# Mutating an antibody Fv against DivK

An arginine projects from a helix of DivK, with acidic residues close by and leucines and aromatic rings along the neighbouring surface. The target is this polar-differentiation response regulator from Lignipirellula cremea, and the binder is an antibody Fv. All structures and outcomes here are computed predictions, and none has been confirmed by experiment.

Target sequence: MPKILLIEDNESNRDLITRYLELFEYEVATATNGWEGLKRIQEEHAGIDLVLMDMNLPELDGWEVARRVKAEEATRGLPIIALTAHAMVGDRERALAAGCDDYATKPIDFPILFSKMESLQSKASI

Starting design: VH: EVKLEESGGGLVQPGGSMKLSCAASGFTISDSIMNWVRQSPEKGLEWVAEIRQSGDTPAIYYAESVKERFTILRDDSKSSVYLQMNSLRAEDTGIYYCSRLAAYRDGGTRHFKIVWGAGTTVTVSS VL: DIQMTQSPTSLSASVGETVTITCRTSENVYSLLTWYQQKQGKSPQVLVYNAKKLADGVPSRFSGSGSGTQYSLKINSLQPEDFGTYYCQHIFLYPLTFGGGTKLEIK

Co-folded model of the target and the binder:
């Protein structure tokens, strides 16, 4: 069962995403801000298969979390999918430049998100 | 074969209480998302409550119209879901269905299936 | 809450005709939409899930389409057993609301 770390500060969004992840047999751990998310990655990365991260997080934002995760050899290989606002021009390019492995716009299209998640997990196991 | 069988409906006075049961067979109830839905001539189909698959603390959700009056419960050892209904009102009259939402795969694509029971009738009247 | 507006509210058609029922949502539900058929005295039965996926055992004359905020159920070559009421439901956000239904009567 793949374990997903979801970093999302909005309680309703966090619950919605968890609902669909768990329905499709993902194990979910959560963090509510960038510092909590970064701490969990640093301490638990060996048990985490993929990170879903809102880029607009309080305190430490998701762009900076991604940069720090990808800068460390121990965590650099951990796949990150950015969750971004649909209306923002250039968000895809910003997410990839920060080191994210893919992105998804909010509100989330779950079939598309699951396809991206499976693609990244396939690559990680090679 | 997946089957759901509701029971426990009947006539009850306004302000009274009633407990509905949903007996499940042909699947592991703990791995499923379970719902109660009701139907009346005036309102049609109305979602009532959901309980997520079992874990330490499965998430539970209610329609605003029943919040704090109704309680959805799960007993995995009896393969059953319950709806405890308190402080009943005339507008709670209807046929109550139990339903199951479960994941499955068709090729590489993730889907879900929904199965409904036959329903049990609740009449709230003086 | 996401409002689900079905049209028409009722519909009369002859055997062999093609009918289309629509479901408009107040917000994007990302194809997390289910179509049900309910025959008199029975519980709802799933026809289509994920907006377009035909449920097992449902005749191929039924098809779902749409995305975003607009979805349709099409019934080709209407048969006498297609009489009943049709509902849409989204499962995107709580509450998991239903449309008001479309009553299909066979002439």
């Amino acid at each position: 069962m793949p374990k997903i770390l979801l970093i999302e500060d909005n309680e309703s969004n966090r619950d919605l995403i968890t609902r669909y992840l768990e329905l499709f047999e993902y194990e979910v751990a959560t963090a509510t801000n960038g510092w909590e998310g970064l701490k969990r990655i640093q301490e638990e990365h060996a048990g985490i298969d993929l990170v879903l991260m809102d880029m607009n997080l309080p305190e430490l934002d998701g762009w900076e979390v991604a940069r720090r995760v990808k800068a460390e050899e121990a965590t650099r290989g951990l796949p990150i999918i950015a969750l971004t606002a649909h209306a923002m021009v250039g968000d895809r390019e910003r997410a990839l430049a920060a080191g994210c492995d893919d992105y998804a716009t909010k509100p989330i299209d779950f079939p598309i998100l699951f396809s991206k998640m499976e693609s990244l997990q396939s690559k990680a196991s090679i | 074969e997946v089957k759901l069988e509701e029971s426990g409906g009947g006539l009850v006075q306004p302000g009274g209480s009633m407990k509905l049961s949903c007996a499940a067979s042909g699947f592991t109830i703990s791995d499923s998302i379970m719902n109660w839905v009701r139907q009346s001539p005036e309102k049609g189909l109305e979602w009532v409550a959901e309980i997520r698959q079992s874990g330490d603390t499965p998430a539970i959700y209610y329609a605003e119209s029943v919040k704090e009056r109704f309680t959805i419960l799960r007993d995995d050892s009896k393969s059953s879901v319950y709806l405890q209904m308190n402080s009943l009102r005339a507008e709670d009259t209807g046929i109550y269905y139990c339903s199951r939402l479960a994941a499955y795969r068709d090729g590489g694509t993730r889907h879900f299936k929904i199965v409904w029971g036959a329903g049990t009738t609740v009449t709230v009247s003086s | 809450d996401i409002q689900m507006t079905q049209s028409p509210t009722s519909l009369s058609a002859s055997v062999g005709e093609t009918v289309t029922i629509t479901c408009r949502t107040s917000e994007n539900v990302y194809s997390l939409l289910t179509w049900y058929q309910q025959k008199q005295g029975k519980s709802p039965q799933v026809l289509v899930y994920n907006a377009k996926k035909l449920a097992d055992g449902v005749p191929s004359r039924f098809s779902g389409s749409g995305s975003g905020t607009q979805y349709s159920l099409k019934i080709n070559s209407l048969q006498p057993e297609d009489f009943g009421t049709y509902y849409c439901q989204h499962i995107f956000l709580y509450p998991l609301t239903f449309g008001g239904g479309t009553k299909l009567e066979i002439k």

Numbering is sequential along each chain. At the start, the target's Arg19 forms a salt bridge with heavy-chain Glu50 and a hydrogen bond with light-chain Tyr94. CDR-H3 covers the target's Leu23 and Phe24 and reaches Glu118, while light-chain side chains rest on the target's Leu16 and Pro107. Each design is made from the current lead and compared with it, beginning with this Fv.

## Design 1: heavy-chain His111Tyr

With tyrosine in place of heavy-chain His111, predicted affinity is about the same. Either ring only grazes the target's Phe24 from CDR-H3. The pose shifts: among other changes, heavy-chain Arg52 leaves the target's Asp15 and Arg19 to lie against Glu22, and the backbone of light-chain Ile91 gains a hydrogen bond to Arg19. These exchanges seem to balance, and the lead is unchanged.

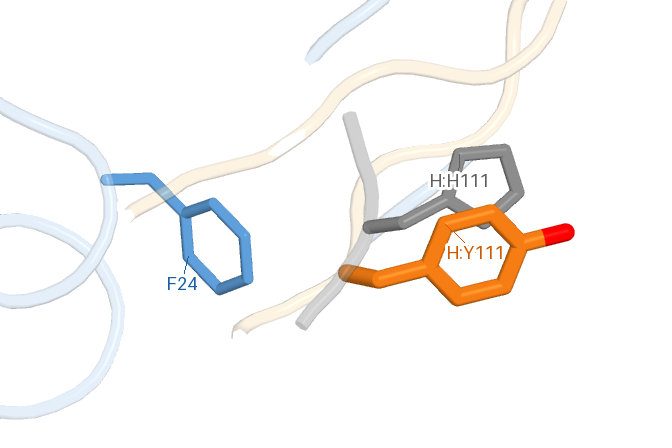
Tyrosine in place of heavy-chain His111 near Phe24, with the old side chain gray, the new one orange and target residues blue. Dashes in these pictures mark polar contacts in a single prediction; the text follows the consensus of the predictions, so the two can differ.

## Design 2: heavy-chain Arg110Val and light-chain Ile91Trp

Valine in place of heavy-chain Arg110, with tryptophan in place of light-chain Ile91, lowers predicted affinity. In the lead, Arg110 lies against the target's Phe24 and Tyr26, hydrogen-bonds to both and pairs with Glu118. Valine has neither the reach nor the charge for this. Tryptophan adds bulk where Ile91 just brushes the target's Arg19 and Tyr20. The variant cannot be placed reliably, and either mutation could be responsible.

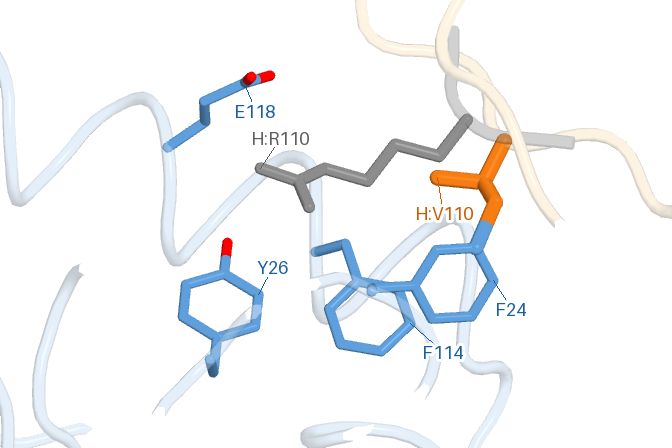
Valine in place of heavy-chain Arg110, with the target's Phe24, Tyr26, Phe114 and Glu118.

## Design 3: heavy-chain Arg52Glu

Glutamate in place of heavy-chain Arg52 makes predicted affinity fall. This CDR-H2 arginine forms a salt bridge with the target's Asp15 and rests against Arg19 despite their like charges. An acid might seem a better neighbour for Arg19, but it would also face the target's Asp15 and Glu22. No dependable pose emerges, so the preference for a long, positive side chain here is an inference.

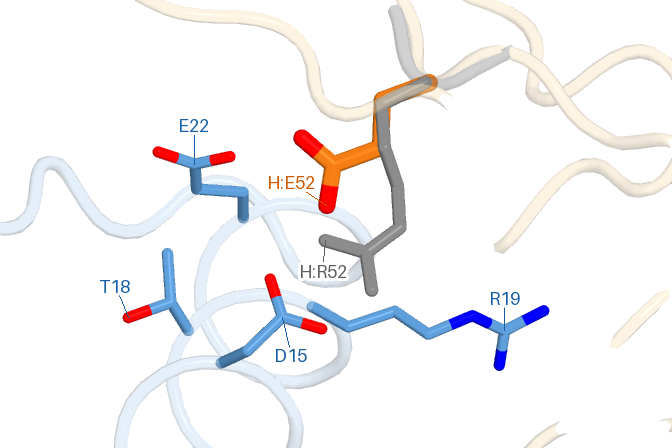
Glutamate in place of heavy-chain Arg52, overlaid on the lead's pose near the target's Asp15, Arg19 and Glu22.

## Design 4: heavy-chain Arg52Ala and Ala102Val

Alanine in place of heavy-chain Arg52 and valine in place of heavy-chain Ala102 together reduce predicted affinity. Alanine removes the like charge beside the target's Arg19, but also the packing against it and the bridge to Asp15. Valine enlarges a residue that hardly reaches the target's Leu23. The pose becomes uncertain. Losing the arginine is a plausible cause, though valine may contribute.

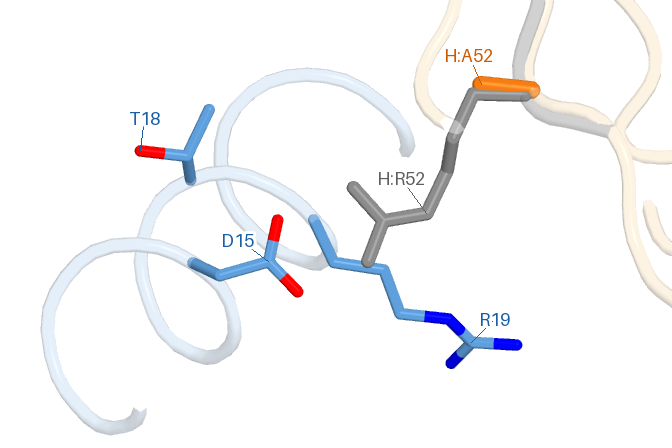
Alanine in place of heavy-chain Arg52, overlaid on the lead's pose near the target's Asp15, Thr18 and Arg19.

## Design 5: heavy-chain Leu101Phe

Predicted affinity falls with phenylalanine in place of heavy-chain Leu101. The leucine, in CDR-H3, nestles against the target's Leu23, whereas the variant has no trustworthy pose. Both side chains are hydrophobic, so the trouble is probably shape: a broad, rigid ring may not fit where a branched chain does.

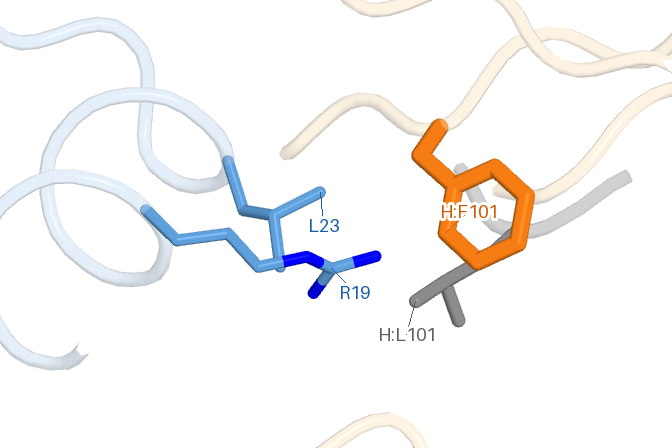
Phenylalanine in place of heavy-chain Leu101, with the target's Arg19 and Leu23.

## Design 6: heavy-chain Arg105Lys and light-chain Tyr94Asp

With lysine in place of heavy-chain Arg105 and aspartate in place of light-chain Tyr94, predicted affinity drops. Lysine keeps the charge that Arg105 offers the target's Glu118, but has fewer hydrogen-bond donors. Aspartate could in principle pair with the target's Arg19, yet it is much shorter than the tyrosine that bonds there, and the target's Asp15 is nearby. The complex is too uncertain to show either pairing, and the two effects cannot be separated.

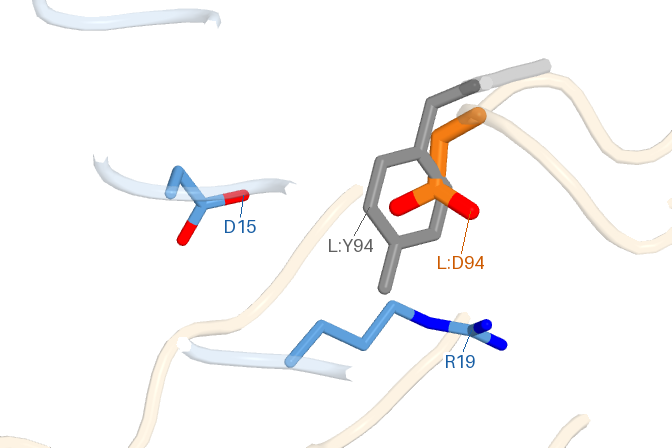
Aspartate in place of light-chain Tyr94, overlaid on the lead's pose near the target's Asp15 and Arg19.

## Design 7: heavy-chain Glu50Pro and Arg52Lys

Proline in place of heavy-chain Glu50, together with lysine in place of heavy-chain Arg52, brings a fall in predicted affinity. Proline removes the acidic partner of the target's Arg19 and may distort the start of CDR-H2. Lysine could still meet the target's Asp15, though without arginine's flat guanidinium group. No clear pose results, and lysine's own effect remains unknown.

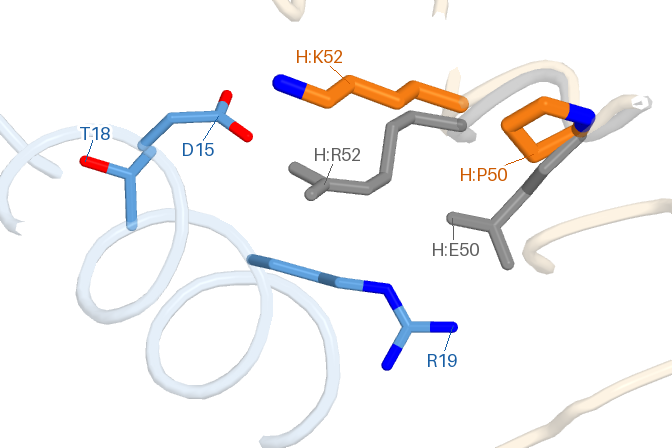
Proline in place of heavy-chain Glu50 and lysine in place of heavy-chain Arg52, overlaid on the lead's pose near the target's Asp15 and Arg19.

## Design 8: heavy-chain Glu50Gln and Ala59Lys

Predicted affinity declines with glutamine in place of heavy-chain Glu50 and lysine in place of heavy-chain Ala59. Glutamine keeps glutamate's size but cannot form its salt bridge with the target's Arg19. Lysine adds positive charge at a CDR-H2 position with no lasting target contact. The placement is again unreliable. Both replacements of Glu50 remove the acid, which suggests it matters, although neither is tested alone.

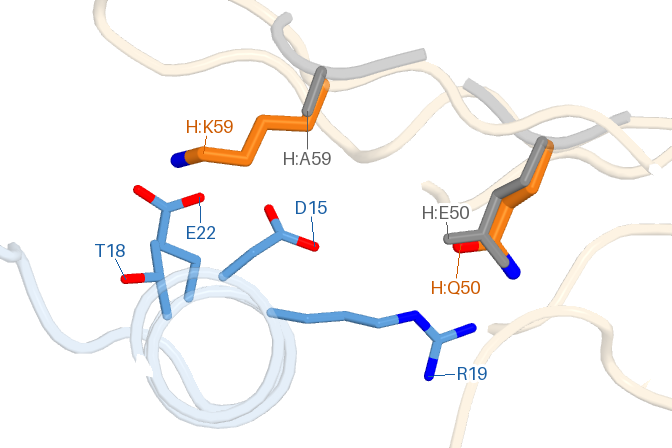
Glutamine in place of heavy-chain Glu50 and lysine in place of heavy-chain Ala59, overlaid on the lead's pose near the target's Asp15, Arg19 and Glu22.

## Design 9: light-chain Tyr94Lys

When lysine stands in place of light-chain Tyr94, predicted affinity falls. The tyrosine's hydrogen bond to the target's Arg19 gives way to a positive charge that could repel it, and the pose is unresolved. Since the aspartate design also fares worse, the simplest reading is that this CDR-L3 position suits a neutral ring with a hydroxyl better than either charge.

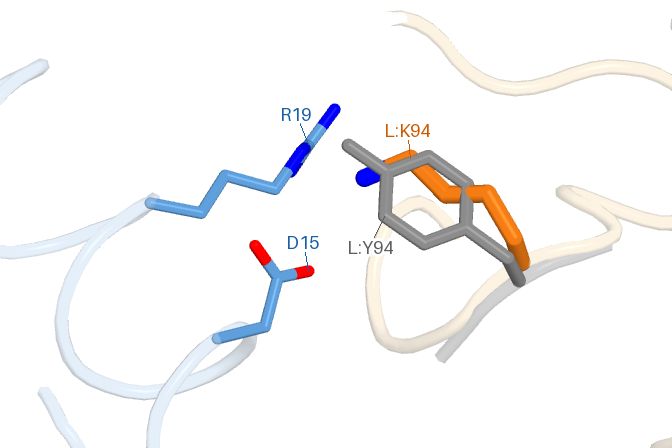
Lysine in place of light-chain Tyr94, overlaid on the lead's pose near the target's Asp15 and Arg19.

## Design 10: light-chain Lys52Asn and Phe92Leu

With asparagine in place of light-chain Lys52 and leucine in place of light-chain Phe92, predicted affinity rises. Position 52, in CDR-L2, has no steady hold on the target in either form. Leu92 keeps phenylalanine's contact with the target's Leu16 and adds a backbone hydrogen bond to Arg19.

The pose also shifts. Heavy-chain Arg52 trades the target's Asp15 for a salt bridge with Glu22, while heavy-chain Gln53 loses its bond to the Glu22 backbone. Light-chain Tyr30 gains contact with the target's Leu16, and heavy-chain Ala103 with Glu25. The smaller leucine may let CDR-L3 settle closer, but neither mutation is isolated. Both carry forward in the new lead.

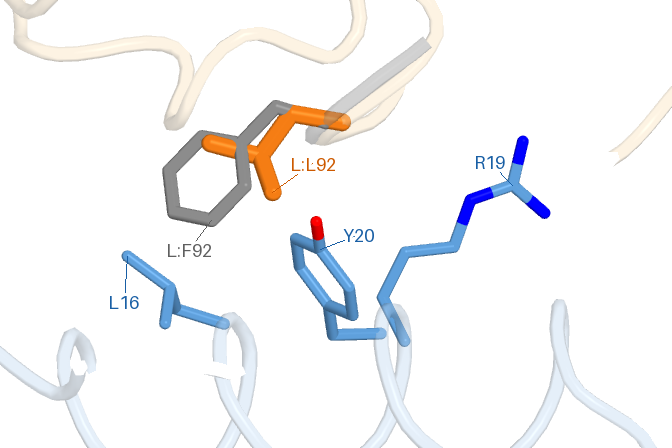
Leucine in place of light-chain Phe92 near the target's Leu16, Arg19 and Tyr20, with the old binder overlaid on the new pose.

## Design 11: light-chain Leu32Val and Leu93Asn

Valine in place of light-chain Leu32 and asparagine in place of light-chain Leu93 send predicted affinity sharply down. In the current lead, Leu32 sits against the target's Tyr20 and Phe24, and Leu93 against Asp15. Valine may be too short to reach the rings, and asparagine gives up nonpolar surface. Lost packing is a reasonable explanation, but there is no credible pose to confirm it or to divide the effect.

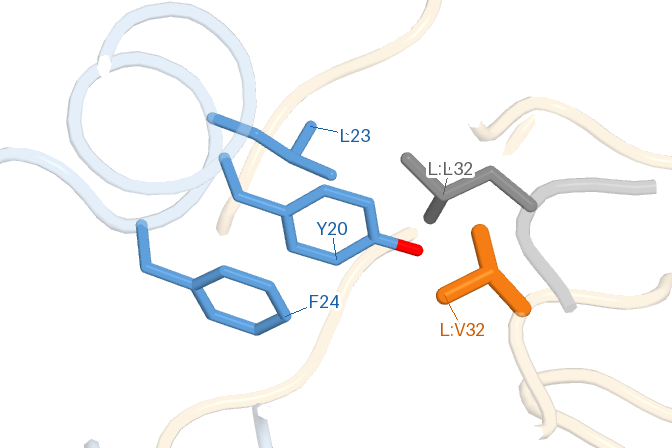
Valine in place of light-chain Leu32, with the target's Tyr20, Leu23 and Phe24.

## Design 12: heavy-chain Ala103Trp and Arg110Met

Predicted affinity falls steeply with tryptophan in place of heavy-chain Ala103 and methionine in place of heavy-chain Arg110. Ala103 lies close against the target's Phe24 and Glu25, probably leaving little room for an indole. Methionine could imitate arginine's packing on the target's Phe24, Tyr26 and Phe114, but not its bridge to Glu118 or its hydrogen bond to the Phe24 backbone. The variant has no settled pose, and either crowding or lost polar contacts could explain it.

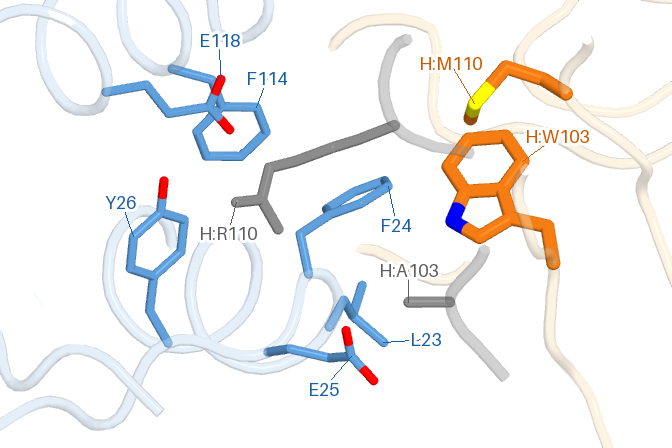
Tryptophan in place of heavy-chain Ala103 and methionine in place of heavy-chain Arg110, overlaid on the lead's pose near the target's Phe24, Glu25, Tyr26 and Glu118.

## Design 13: heavy-chain Arg52Pro and light-chain Ile91Thr

Proline in place of heavy-chain Arg52, with threonine in place of light-chain Ile91, causes a large fall in predicted affinity. Proline cannot keep the salt bridge with the target's Glu22, and it constrains the loop. Threonine could retain Ile91's backbone bond to the target's Arg19 but offers less hydrophobic surface to Leu23. Both changes are plausible causes, and the pose is too doubtful to choose between them.

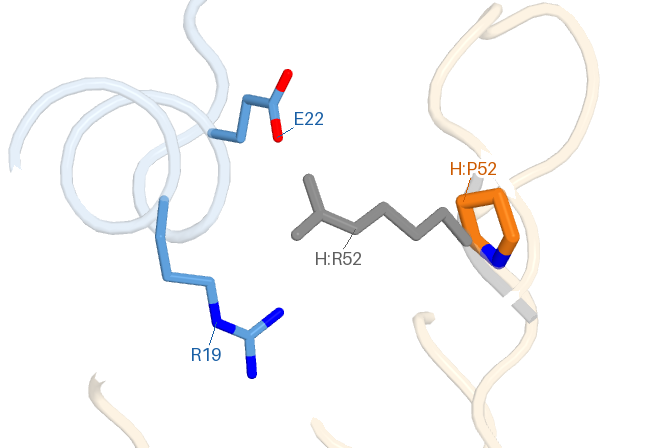
Proline in place of heavy-chain Arg52, overlaid on the lead's pose near the target's Arg19 and Glu22.

## Design 14: heavy-chain Asp56Gly and His111Tyr

Glycine in place of heavy-chain Asp56 and tyrosine in place of heavy-chain His111 raise predicted affinity. Position 56 makes no consistent target contact before or after, and Tyr111, like histidine, only skims the target's Phe24. Nearby, heavy-chain Phe112 gains contact with the target's Leu23 as light-chain Ile91 loses it. These contacts do not really explain the gain. Tyr111 alone makes little difference in design 1, but that background differs, so glycine cannot simply take the credit. Both mutations join the lead.

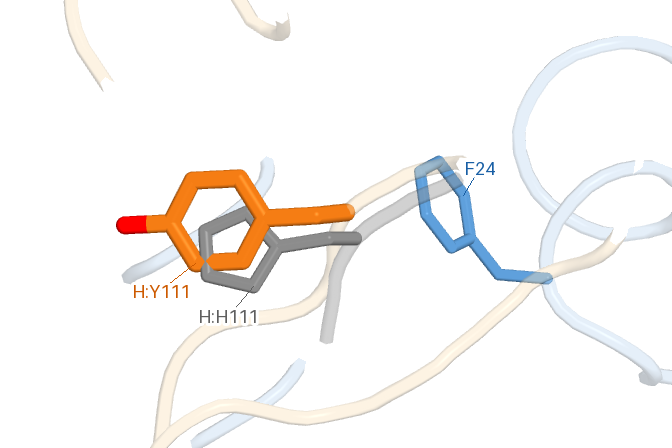
Tyrosine in place of heavy-chain His111, beside the target's Phe24.

## Design 15: heavy-chain Phe112Ile

With isoleucine in place of heavy-chain Phe112, predicted affinity rises sharply. This CDR-H3 position presses against the target's Leu23 and Phe24 both before and after. Heavy-chain Ile33 now also reaches Leu23, while heavy-chain Arg110 gives up its hydrogen bond to the Phe24 backbone. The gain belongs to this single mutation, probably because a compact, branched side chain fits the patch better and lets its neighbours close in. This design becomes the current lead.

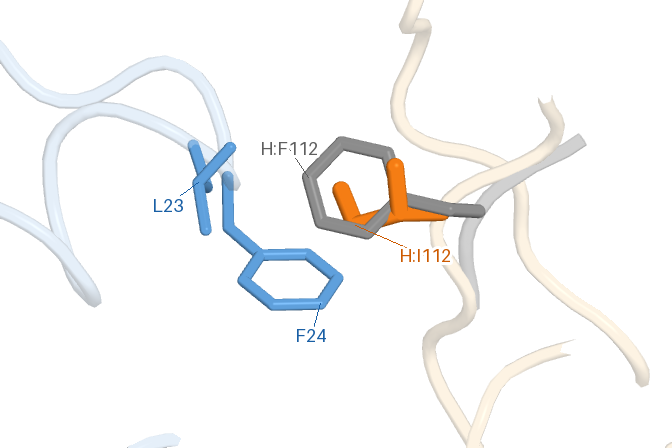
Isoleucine in place of heavy-chain Phe112, with the target's Leu23 and Phe24.

## Design 16: heavy-chain Ser32Asp and Ala102Lys

Aspartate in place of heavy-chain Ser32 and lysine in place of heavy-chain Ala102 leave predicted affinity roughly level. Neither original residue steadily touches the target in the current lead. Asp32, in CDR-H1, stays out of contact, while Lys102 forms a new salt bridge with the target's Glu25. Neither mutation is kept.

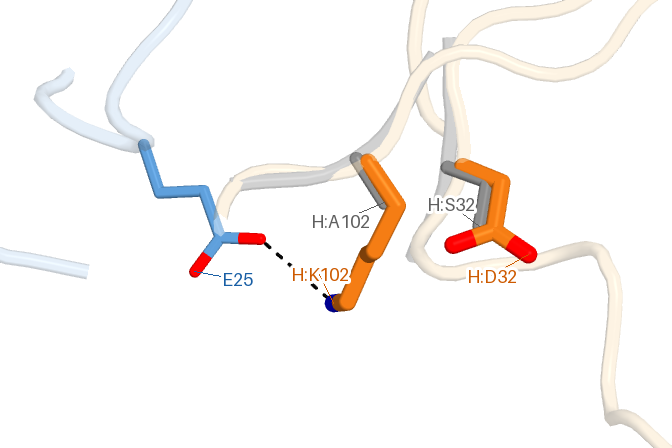
Aspartate in place of heavy-chain Ser32 and lysine in place of heavy-chain Ala102, with the target's Glu25.

## Design 17: heavy-chain Ala102Lys

Predicted affinity is essentially unchanged with lysine alone in place of heavy-chain Ala102. The bridge to the target's Glu25 forms again, so Asp32 is unlikely to be masking a benefit in design 16. A salt bridge at the rim may only just repay the cost of shedding water and restraining a flexible lysine. The lead keeps alanine.

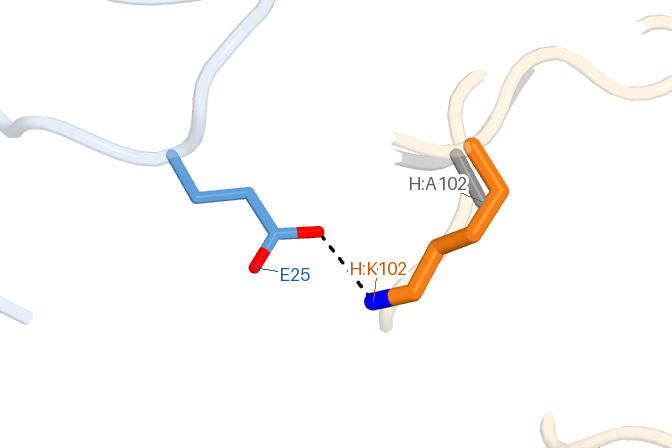
Lysine in place of heavy-chain Ala102, with the target's Glu25.

## The resulting Fv

Design 15 is the best overall, with a confidently modelled interface and predicted affinity far above the start. It carries heavy-chain Gly56, Tyr111 and Ile112, and light-chain Asn52 and Leu92.

Final design: VH: EVKLEESGGGLVQPGGSMKLSCAASGFTISDSIMNWVRQSPEKGLEWVAEIRQSGGTPAIYYAESVKERFTILRDDSKSSVYLQMNSLRAEDTGIYYCSRLAAYRDGGTRYIKIVWGAGTTVTVSS VL: DIQMTQSPTSLSASVGETVTITCRTSENVYSLLTWYQQKQGKSPQVLVYNANKLADGVPSRFSGSGSGTQYSLKINSLQPEDFGTYYCQHILLYPLTFGGGTKLEIK

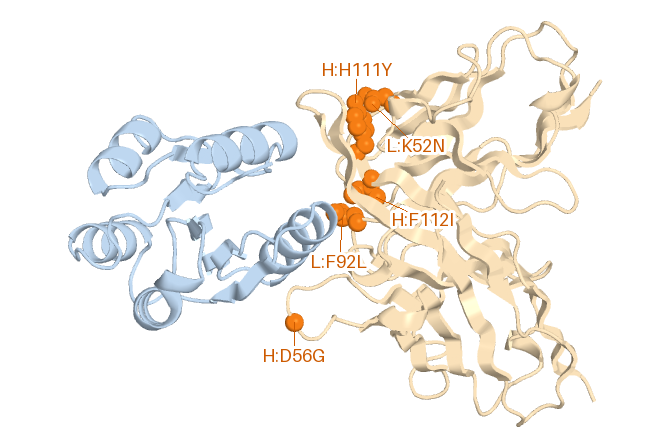
The final complex, with the target pale blue, the binder pale orange and side chains that differ from the start shown as orange spheres.

## What the predictions favor against DivK

Around the target's Arg19, the predictions favor an acid at heavy-chain position 50, tyrosine at light-chain position 94, and backbone hydrogen bonds from light-chain residues 91 and 92. Arginines suit the acids on either side: heavy-chain Arg52 meets the target's Glu22, and heavy-chain Arg105 and Arg110 meet Glu118, with Arg110 also engaging Phe24, Tyr26 and Phe114. Every design that replaces one of these arginines fares worse, though most carry a second mutation.

The target's hydrophobic surface appears to prefer moderate, branched side chains. The clearest case is heavy-chain Ile112 on Leu23 and Phe24, supported by heavy-chain Ile33 and the small Ala103. Light-chain Leu32 covers the target's Tyr20 and Phe24, Leu92 covers Leu16 and Leu93 rests on Asp15, while light-chain Tyr30 spans Leu16, Tyr20 and Phe110.

The predictions argue against phenylalanine at heavy-chain positions 101 and 112, an acid at heavy-chain position 52 and lysine at light-chain position 94. Less directly, they discourage enlarging heavy-chain Ala103 or shortening light-chain Leu32 and Leu93. An extra salt bridge to the target's Glu25 brings no clear predicted gain; close fit over Leu23 and Phe24, with Arg19 well paired, appears to count for more.